Client: I want to learn what makes a small binder suit this target, a response regulator from Larkinella. What are we starting from?

Consultant: Two chains, the target first.
Target: MKLPNAQQFGKADLSVRVLIVEDNFINQTFLSTLLRKYGIPSIVVSNGLEAVNFLKTQTVDLVLMDIQMPVMDGLTATQQIRQQLGLQIPVVAVTSNPEFDARPRCQEAGMDDFLAKPIQKKQLEGILERFLLLKATKPPIVDQSYLREITGDDNELIGELITFFKSELPINRQALFEAIEHNKRDQFDHLAHRFRSSLNSVAMLDIAAGLKKLEKNPALTNEEIHNQLTLLFNEIVAGLQSLEEFIKK
Starting binder, 63 residues: MENLSPRARSLFSQLRRFNPKLFDIFYEEKGGEAAKLLDDDDDDNEMVVILQFIKFIRDKRKQ

The predicted pose of the binder on its target:
């Protein structure tokens, strides 16, 4: 019998693996068995200290962290992962009481989402889709096949587009950050809209979509927008390096 | 460009900065159709106009 849900997660060439931090054998086995049905290898450790020690030398793509454990609880372990190890690996809390006081404490510790016990298959699938399918099937920073398609494989035109984008980038960056730092949300929305056209012209389509989510969004504070812009511009820098390597060939 | 929407004016200015010569020709030949696509608030139509201009440049280089 094939595992139909594993095929729904898009089997790219990327190998992903999950760290399960759980002291209860039944819960360990349930999670590892579900992940195996999706074709996702997992490592099981029994407490937060083992998780922190494992992550000193090994990488994973997602951590499922039980909050209430002996030796070191999941909140403390996550704080160490963020503060002492400096890692930004997605950490999803596994909790018997997801409703309230755990949520603010989990966010403060640096956790990224929650799973309520008893863990339901559909809730786990949502977490895998959010954190693993997005990473495994996330569009490249620069969609090179799209760039070749729109330019007809004209390397000179590709180079001109890249050069133009690079010449406009410092001005657009400065203008976007100044608008949000001075609480000029209408100006920010206009500038972001224009800058998305520039991002699209060099096939940074996923970054452009990320910027669109910041426009006309009253649910976000200026500090949140500033932080997300910083992350987007870090991705843009990586995209430029990818574009430069692309045209050297 | 007097009757251009703010969206069309902004995009056309960017395209012209990229390639002034070919934009001026593109605008004379296709500017009215392109401006009509930009009358609504649809990001897909902006992308269509960008692609039309890139294709225009590509075709002119083959001549």
């Amino acid at each position: 019998m094939k595992l139909p849900n594993a095929q729904q997660f898009g089997k790219a060439d990327l190998s992903v693996r999950v760290l399960i931090v759980e002291d209860n054998f039944i819960n360990q086995t349930f999670l590892s068995t579900l992940l195996r049905k999706y074709g996702i290898p997992s490592i099981v450790v029994s407490n937060g200290l083992e998780a922190v020690n494992f992550l000193k030398t090994q990488t994973v793509d997602l951590v499922l962290m039980d909050i209430q454990m002996p030796v070191m609880d999941g909140l403390t372990a996550t704080q160490q992962i963020r503060q002492q190890l400096g890692l930004q690996i997605p950490v999803v809390a596994v909790t018997s009481n997801p409703e309230f006081d755990a949520r603010p404490r989990c966010q403060e510790a640096g956790m990224d989402d929650f799973l309520a016990k008893p863990i339901q298959k559909k809730q786990l699938e949502g977490i895998l889709e959010r954190f693993l399918l997005l990473k495994a099937t996330k569009p490249p920073i620069v969609d090179q096949s799209y760039l070749r398609e729109i330019t007809g494989d004209d390397n000179e035109l590709i180079g001109e587009l890249i050069t133009f984008f690079k010449s406009e980038l410092p001005i657009n960056r400065q203008a976007l950050f100044e608008a949000i730092e001075h609480n000029k949300r209408d100006q920010f929305d206009h500038l972001a809209h224009r800058f998305r056209s520039s991002l699209n012209s060099v096939a940074m389509l996923d970054i452009a979509a990320g910027l669109k989510k910041l426009e006309k969004n009253p649910a976000l504070t200026n500090e949140e927008i500033h932080n997300q812009l910083t992350l987007l511009f870090n991705e843009i820098v990586a995209g430029l390096q990818s574009l430069e390597e692309f045209i050297k060939k | 460009m007097e009757n251009l929407s703010p969206r069309a004016r902004s995009l056309f200015s960017q395209l012209r900065r990229f390639n002034p010569k070919l934009f001026d020709i593109f605008y004379e030949e296709k500017g009215g159709e392109a401006a009509k696509l930009l009358d609504d608030d649809d990001d897909d139509n902006e992308m269509v106009v960008i692609l039309q201009f890139i294709k225009f440049i590509r075709d002119k280089r083959k001549q």
The binder lies on the target through two of its helices. On helix 1, Q14 and F18 pack on the target's F164, and R17 forms a salt bridge with the target's E168. On helix 3, D43 pairs with the target's R196 and K212, E46 hydrogen-bonds to H193 and S197, I50 packs on S197, and R61 faces the acids D154, E156 and E160. All of this is modelled: the structures and the binding outcomes are computed, not measured, and experiments could disagree.

Client: Take Q14K and I50K together, one on each main helix. Should the pair be considered a gain-of-binding variant?

Consultant: No, it is predicted to lose binding, so the start remains the current lead. Q14 packs on the target's F164 and hydrogen-bonds to S198, while I50 packs on S197. With both lysines the model settles on no reliable pose, so new contacts can't be read. Charge replacing a greasy side chain at 50 may contribute, but the edits aren't separated.

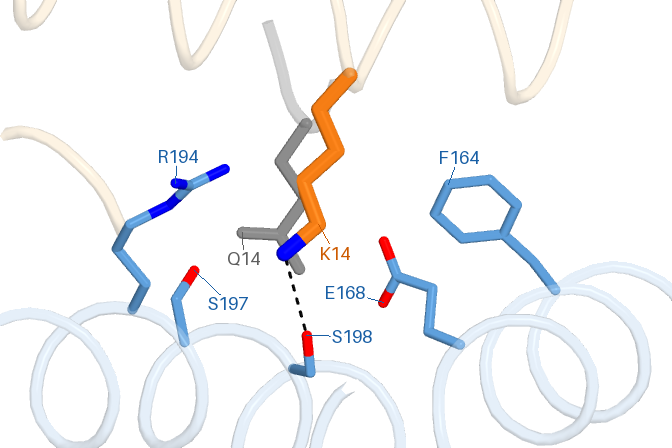
Close-up of Q14K, old side chain gray and new one orange, with the target's F164, E168, R194, S197 and S198 in blue. The close-ups each come from a single predicted structure, whose polar contacts are dashed; only those that persist from model to model count as bonds in the text.

Client: Next is Q52M on helix 3. Does it leave the target bound more firmly than the current lead does?

Consultant: Yes, more firmly, by prediction, and Q52M is carried forward. Neither Q52 nor M52 holds a steady target contact here, so the contacts at this position don't explain the gain. The pose does shift: Q14 now also reaches the target's E168, while F18 gives up L157 and E160.

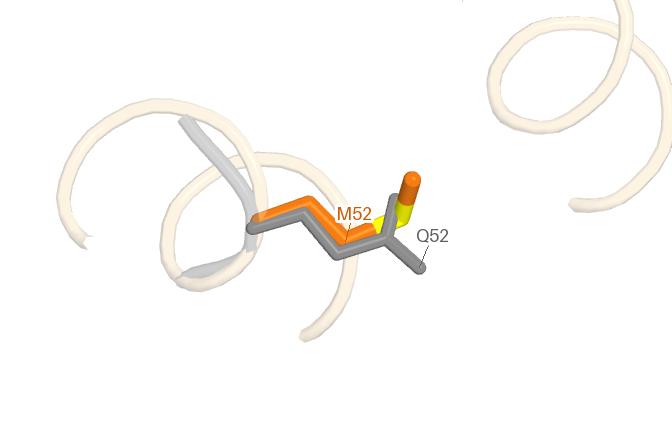
Close-up of Q52M, with the old binder laid onto the new pose; no target residue is close enough to be drawn.

Client: I'm planning to introduce Q14F, L51A and R58A at once. What happens to binding?

Consultant: Binding is predicted to increase by a large margin, and all three edits join the lead. F14 packs on the target's F164, S197, S198 and S201, where Q14 had hydrogen bonds to E168 and S198. A51 only grazes Y146 and I150, and A58 packs on T151 after R58's salt bridge with D154 goes. F18 also regains L157 and E160. An aromatic ring beside F164 probably helps, but the three edits can't be ranked against each other.

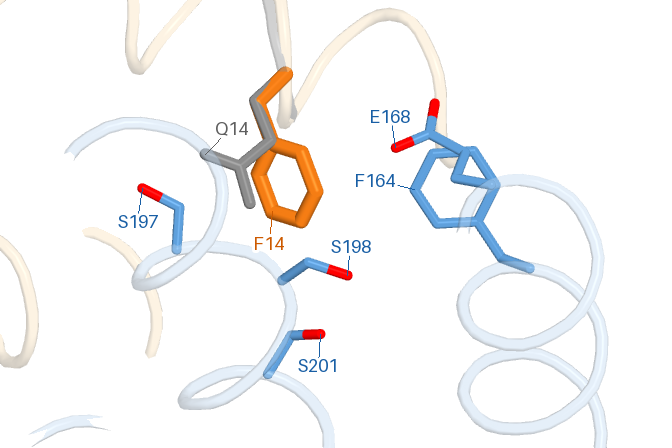
Close-up of Q14F, with the old binder laid onto the new pose and the target's F164, E168, S197, S198 and S201 drawn.

Client: Is binding preserved in the variant with R17K, R61F and K62A?

Consultant: No, it's predicted to be much reduced, and the lead is unchanged. K17 keeps the salt bridge with the target's E168. R61, however, bridges D154, E156 and E160, and F61 makes only faint contact with D154. K62 has little contact to lose. The likeliest cost is the positive charge missing at 61, though no edit is tested alone.

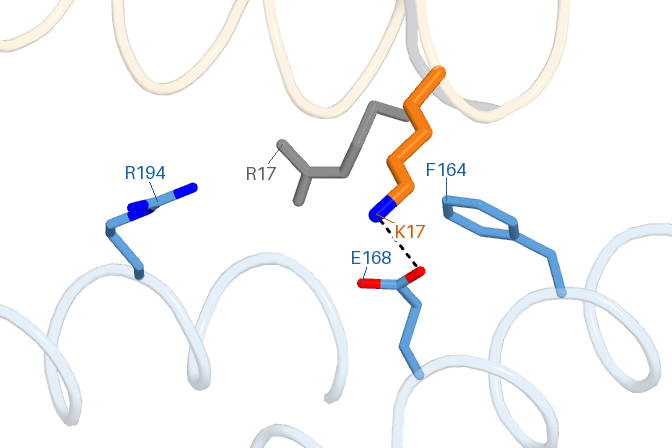
Close-up of R17K, with the target's F164, E168 and R194 drawn.

Client: Should F14Y with E46L go into the affinity-maturation round?

Consultant: No; the pair is predicted to undermine binding, and it is set aside. Y14 keeps F14's packing and adds a hydrogen bond to the target's S201. L46 loses E46's hydrogen bond to H193, touching R196, S197 and N200 only lightly. Swapping an acid for a greasy side chain beside H193 may be the cost, but the pair leaves that open.

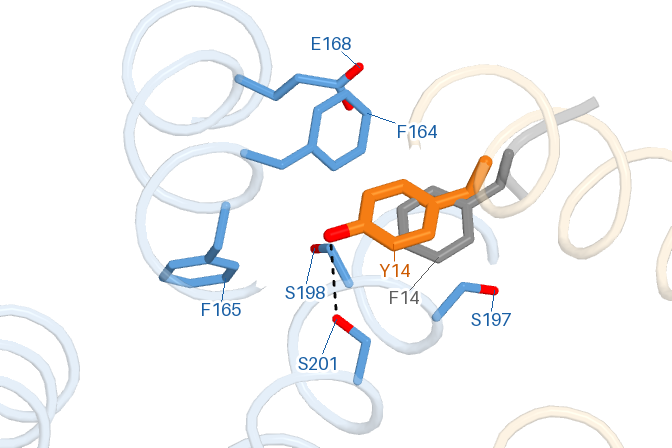
Close-up of F14Y, with the target's F164, F165, E168, S197, S198 and S201 drawn.

Client: Should A51P, in the middle of helix 3, be considered a gain-of-binding variant?

Consultant: No, it is predicted to lose binding, and A51 stays. P51 actually packs on the target's I150, which A51 only grazes, so the contacts don't account for the loss. Proline generally fits poorly inside a helix, which may be the reason.

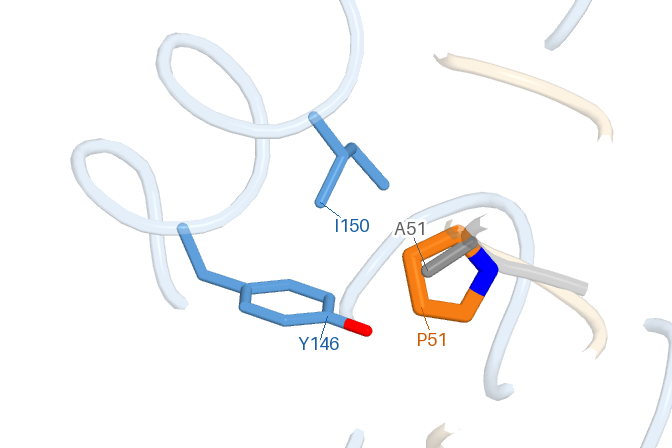
Close-up of A51P, with the target's Y146 and I150 drawn.

Client: Would F14D plus A51V leave the target bound more firmly than the current lead does?

Consultant: No, far less firmly, according to the model, so neither edit is kept. D14 gains a salt bridge with the target's R194 but gives up F14's packing on F164, S197, S198 and S201. V51 packs on T29 and I150. The lost aromatic packing probably outweighs the new charge pair, though V51 could share the blame.

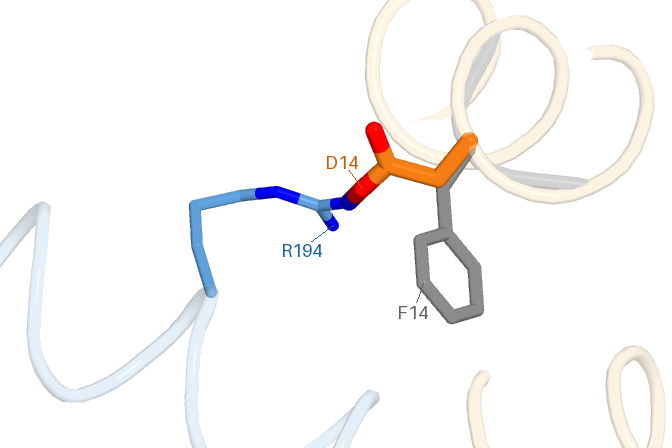
Close-up of F14D, with the old binder laid onto the new pose and the target's R194 drawn.

Client: I'm planning to introduce F18K alone. What happens to binding?

Consultant: Binding is predicted to decrease sharply, and F18 stays. F18 packs on the target's L157, E160, L161 and F164. K18 holds on to L161 and F164 and hydrogen-bonds to S201, but loses the other two. A charged chain is likely a poor substitute for an aromatic ring on this largely greasy patch.

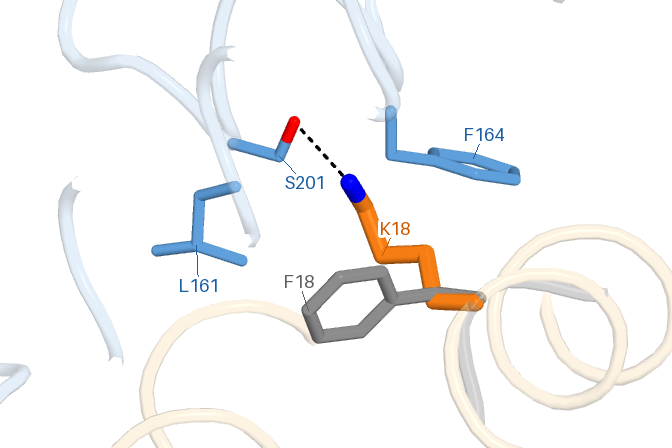
Close-up of F18K, with the old binder laid onto the new pose and the target's L161, F164 and S201 drawn.

Client: Is binding preserved with M47F and A58L, two larger side chains on helix 3?

Consultant: No, it's predicted to be greatly reduced, and the lead stands. Both newcomers make more contacts: F47 adds the target's T33 and Y146, and L58 adds D154 and L157. Meanwhile, E46 stops packing on H193 and I50 on S197. The added bulk may disturb those neighbors, but which edit matters is unresolved.

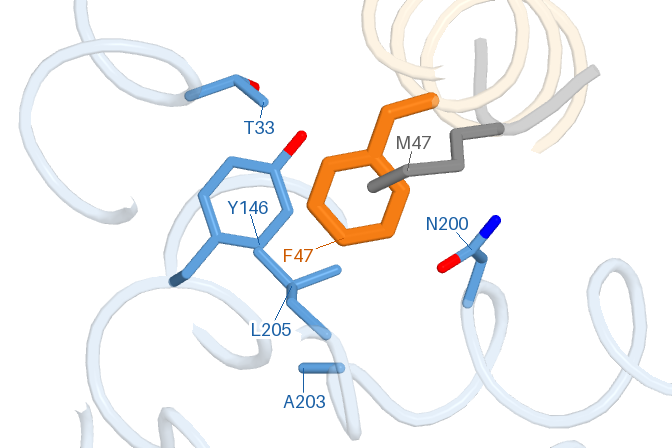
Close-up of M47F, with the target's T33, Y146, N200, A203 and L205 drawn.

Client: Should F14Q, F18R and I50H go into the affinity-maturation round together?

Consultant: No; they are predicted to undermine binding badly, and none is adopted. In the lead, F14 and F18 pack on the target's F164, and I50 on S197 and S201. The variant has no pose the model trusts, so its contacts say nothing. Replacing three greasy side chains with polar ones is a plausible cause, as a group.

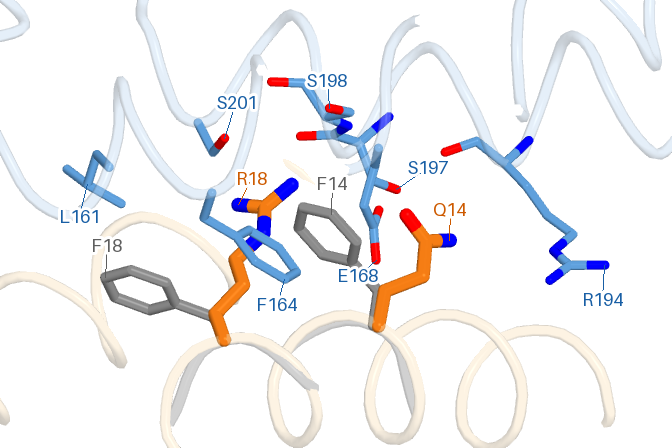
Close-up of F18R and F14Q, with the variant laid onto the earlier design's pose and the target's L161, F164, E168, R194, S197, S198 and S201 drawn.

Client: Should F18G with E46F be considered a gain-of-binding variant?

Consultant: No, a heavy loss of binding is predicted, and the lead is untouched. G18 has no side chain to cover the target's L157, E160, L161 and F164, and F46 can't replace E46's hydrogen bond to H193. Either could hurt, but again the modelled pose is too uncertain to read.

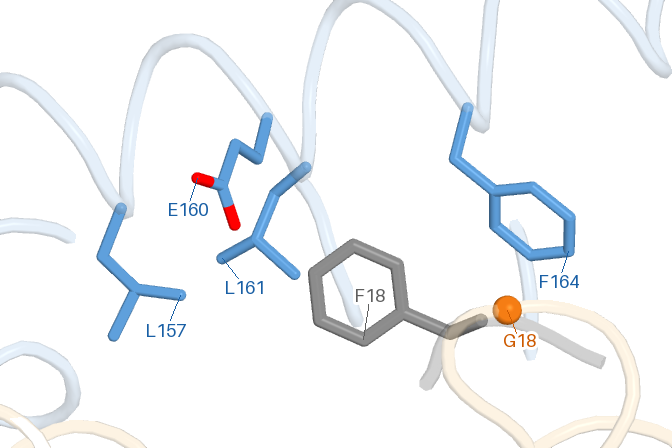
Close-up of F18G, with the target's L157, E160, L161 and F164 drawn.

Client: Does D43F, near the start of helix 3, leave the target bound more firmly than the current lead does?

Consultant: No, less firmly, by prediction, so D43 remains. D43 forms salt bridges with the target's R196 and K212. F43 packs instead on F30, Q120 and K121. Losing a negative charge that faces two positive ones is the probable cost.

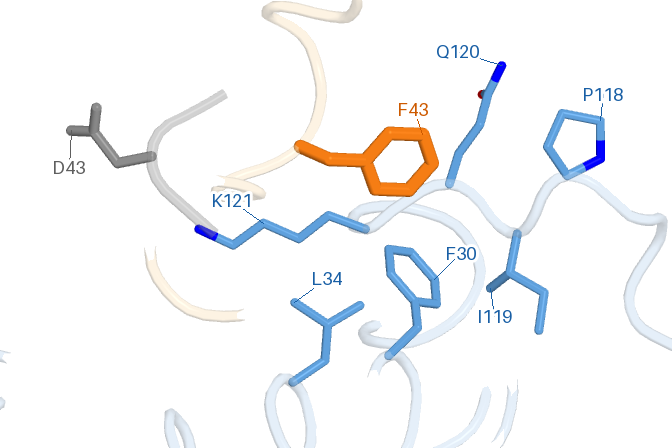
Close-up of D43F, with the old binder laid onto the new pose and the target's F30, L34, P118, I119, Q120 and K121 drawn.

Client: I'm planning to introduce R7N, F18Y and I54Y. What happens to binding?

Consultant: Binding is predicted to decrease, and all three are dropped. Locally they look sound: N7 hydrogen-bonds to the target's H193, Y18 to E160, and Y54 to the backbone of S201 while keeping I54's packing. Y18 does lose L157, and elsewhere D43 loses its salt bridge with K212. The contacts give no clear reason, and the edits aren't separated.

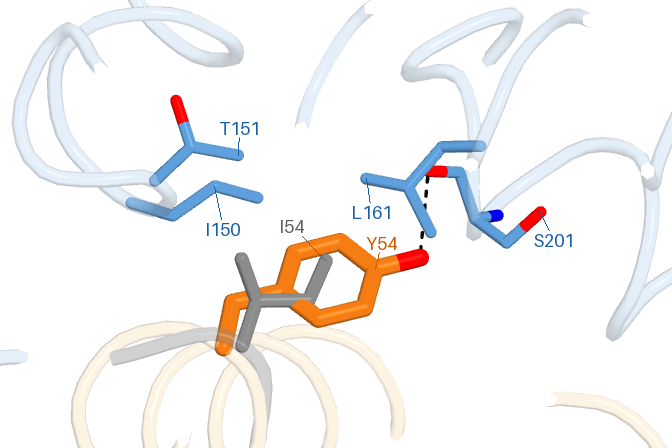
Close-up of I54Y, with the old binder laid onto the new pose and the target's I150, T151, L161 and S201 drawn.

Client: Is binding preserved in the E46I variant, with nothing else changed?

Consultant: No, it's predicted to be reduced, and E46 stays. E46 hydrogen-bonds to the target's H193 and packs on it; I46 merely brushes H193 and S197. Isoleucine can't supply the hydrogen bond, which probably explains the drop.

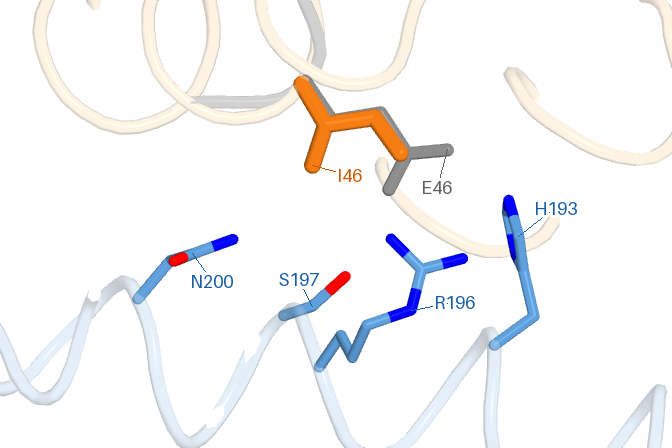
Close-up of E46I, with the old binder laid onto the new pose and the target's H193, R196, S197 and N200 drawn.

Client: Should S10D with E46D go into the affinity-maturation round?

Consultant: Yes; the pair is predicted to boost binding, and both edits are carried forward. D10 packs on the target's R194, which S10 hardly meets. D46 keeps the hydrogen bond to H193 but not E46's packing. A negative charge near R194 may help, though the pair doesn't show which edit matters.

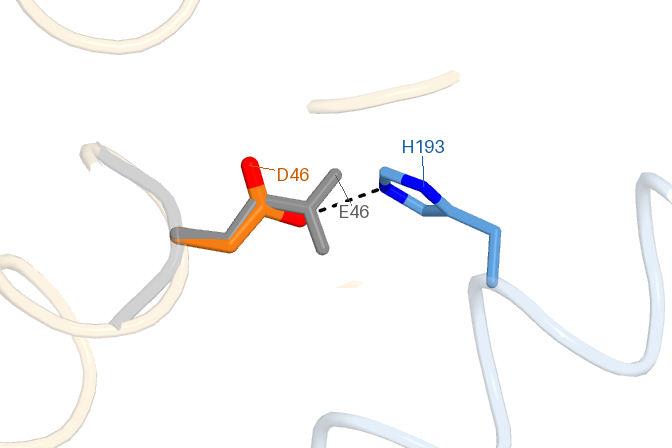
Close-up of E46D, with the old binder laid onto the new pose and the target's H193 drawn.

Client: Should E33D on helix 2 be considered a gain-of-binding variant?

Consultant: No, binding is predicted to be neutral, so the lead keeps E33. Both side chains pack on the target's I26, and both carry the same charge, which fits the flat result. Small losses elsewhere, D44 from L34 and M47 from N200, bring no visible penalty.

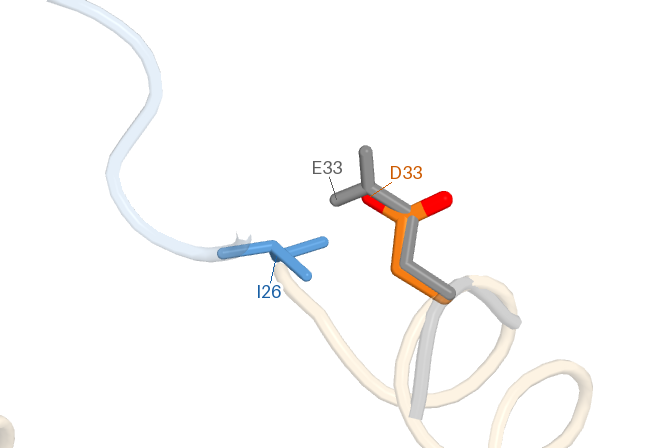
Close-up of E33D, with the target's I26 drawn.

Client: Do N45E and D46E together leave the target bound more firmly than the current lead does?

Consultant: No, less firmly, the model expects, and neither is kept. E45 grazes the target's F30 just as N45 does. E46 keeps the hydrogen bond to H193 and regains packing on it, so the contacts don't explain the loss. Extra negative charge at 45 may be unwelcome, but that is unproven.

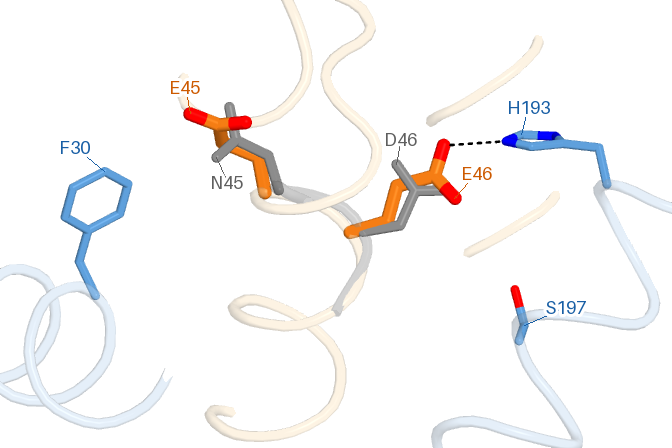
Close-up of D46E and N45E, with the target's F30, H193 and S197 drawn.

Client: Where does that leave the design?

Consultant: The best design is the start plus S10D, Q14F, E46D, L51A, Q52M and R58A, predicted to bind far better than the start.
Final binder: MENLSPRARDLFSFLRRFNPKLFDIFYEEKGGEAAKLLDDDDDDNDMVVIAMFIKFIADKRKQ

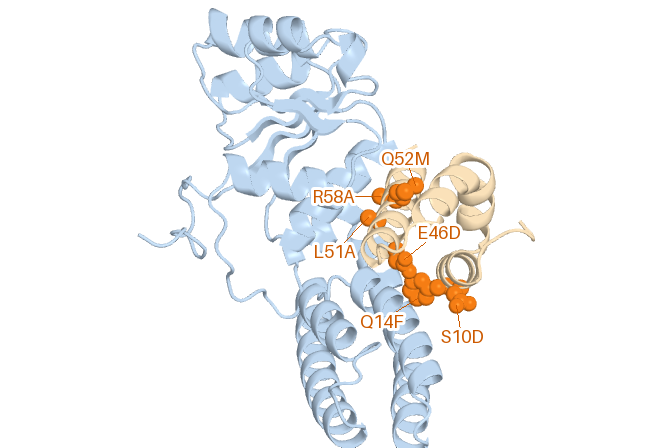
The whole final complex, target pale blue and binder pale orange, with the side chains that differ from the start as orange spheres.

Client: So what does this target want from a binder?

Consultant: The predictions favor aromatic rings at 14 and 18, over the target's F164 and its neighbors. At 18, lysine alone is costly; at 14, every alternative was tested alongside other edits, so the case for phenylalanine is less certain. They favor acids at 43, facing R196 and K212, and at 46, beside H193, where isoleucine alone does worse. Aspartate at 46 and at 10, near R194, arrived as a pair, so their shares are unknown.

Keep R61 opposite D154, E156 and E160, and a positive charge at 17 for E168; the evidence at both comes from one combined variant. Greasy residues suit 50 and 52, with M52 packing on F25, I26 and T29 in the final model. Alanine suits 51, where proline alone does worse, and is the safer choice at 58.

Avoid putting charge on the greasy patch, removing the acids that face basic residues, or adding bulk just to gain contacts: several variants touch more of the target and are still predicted to bind less well.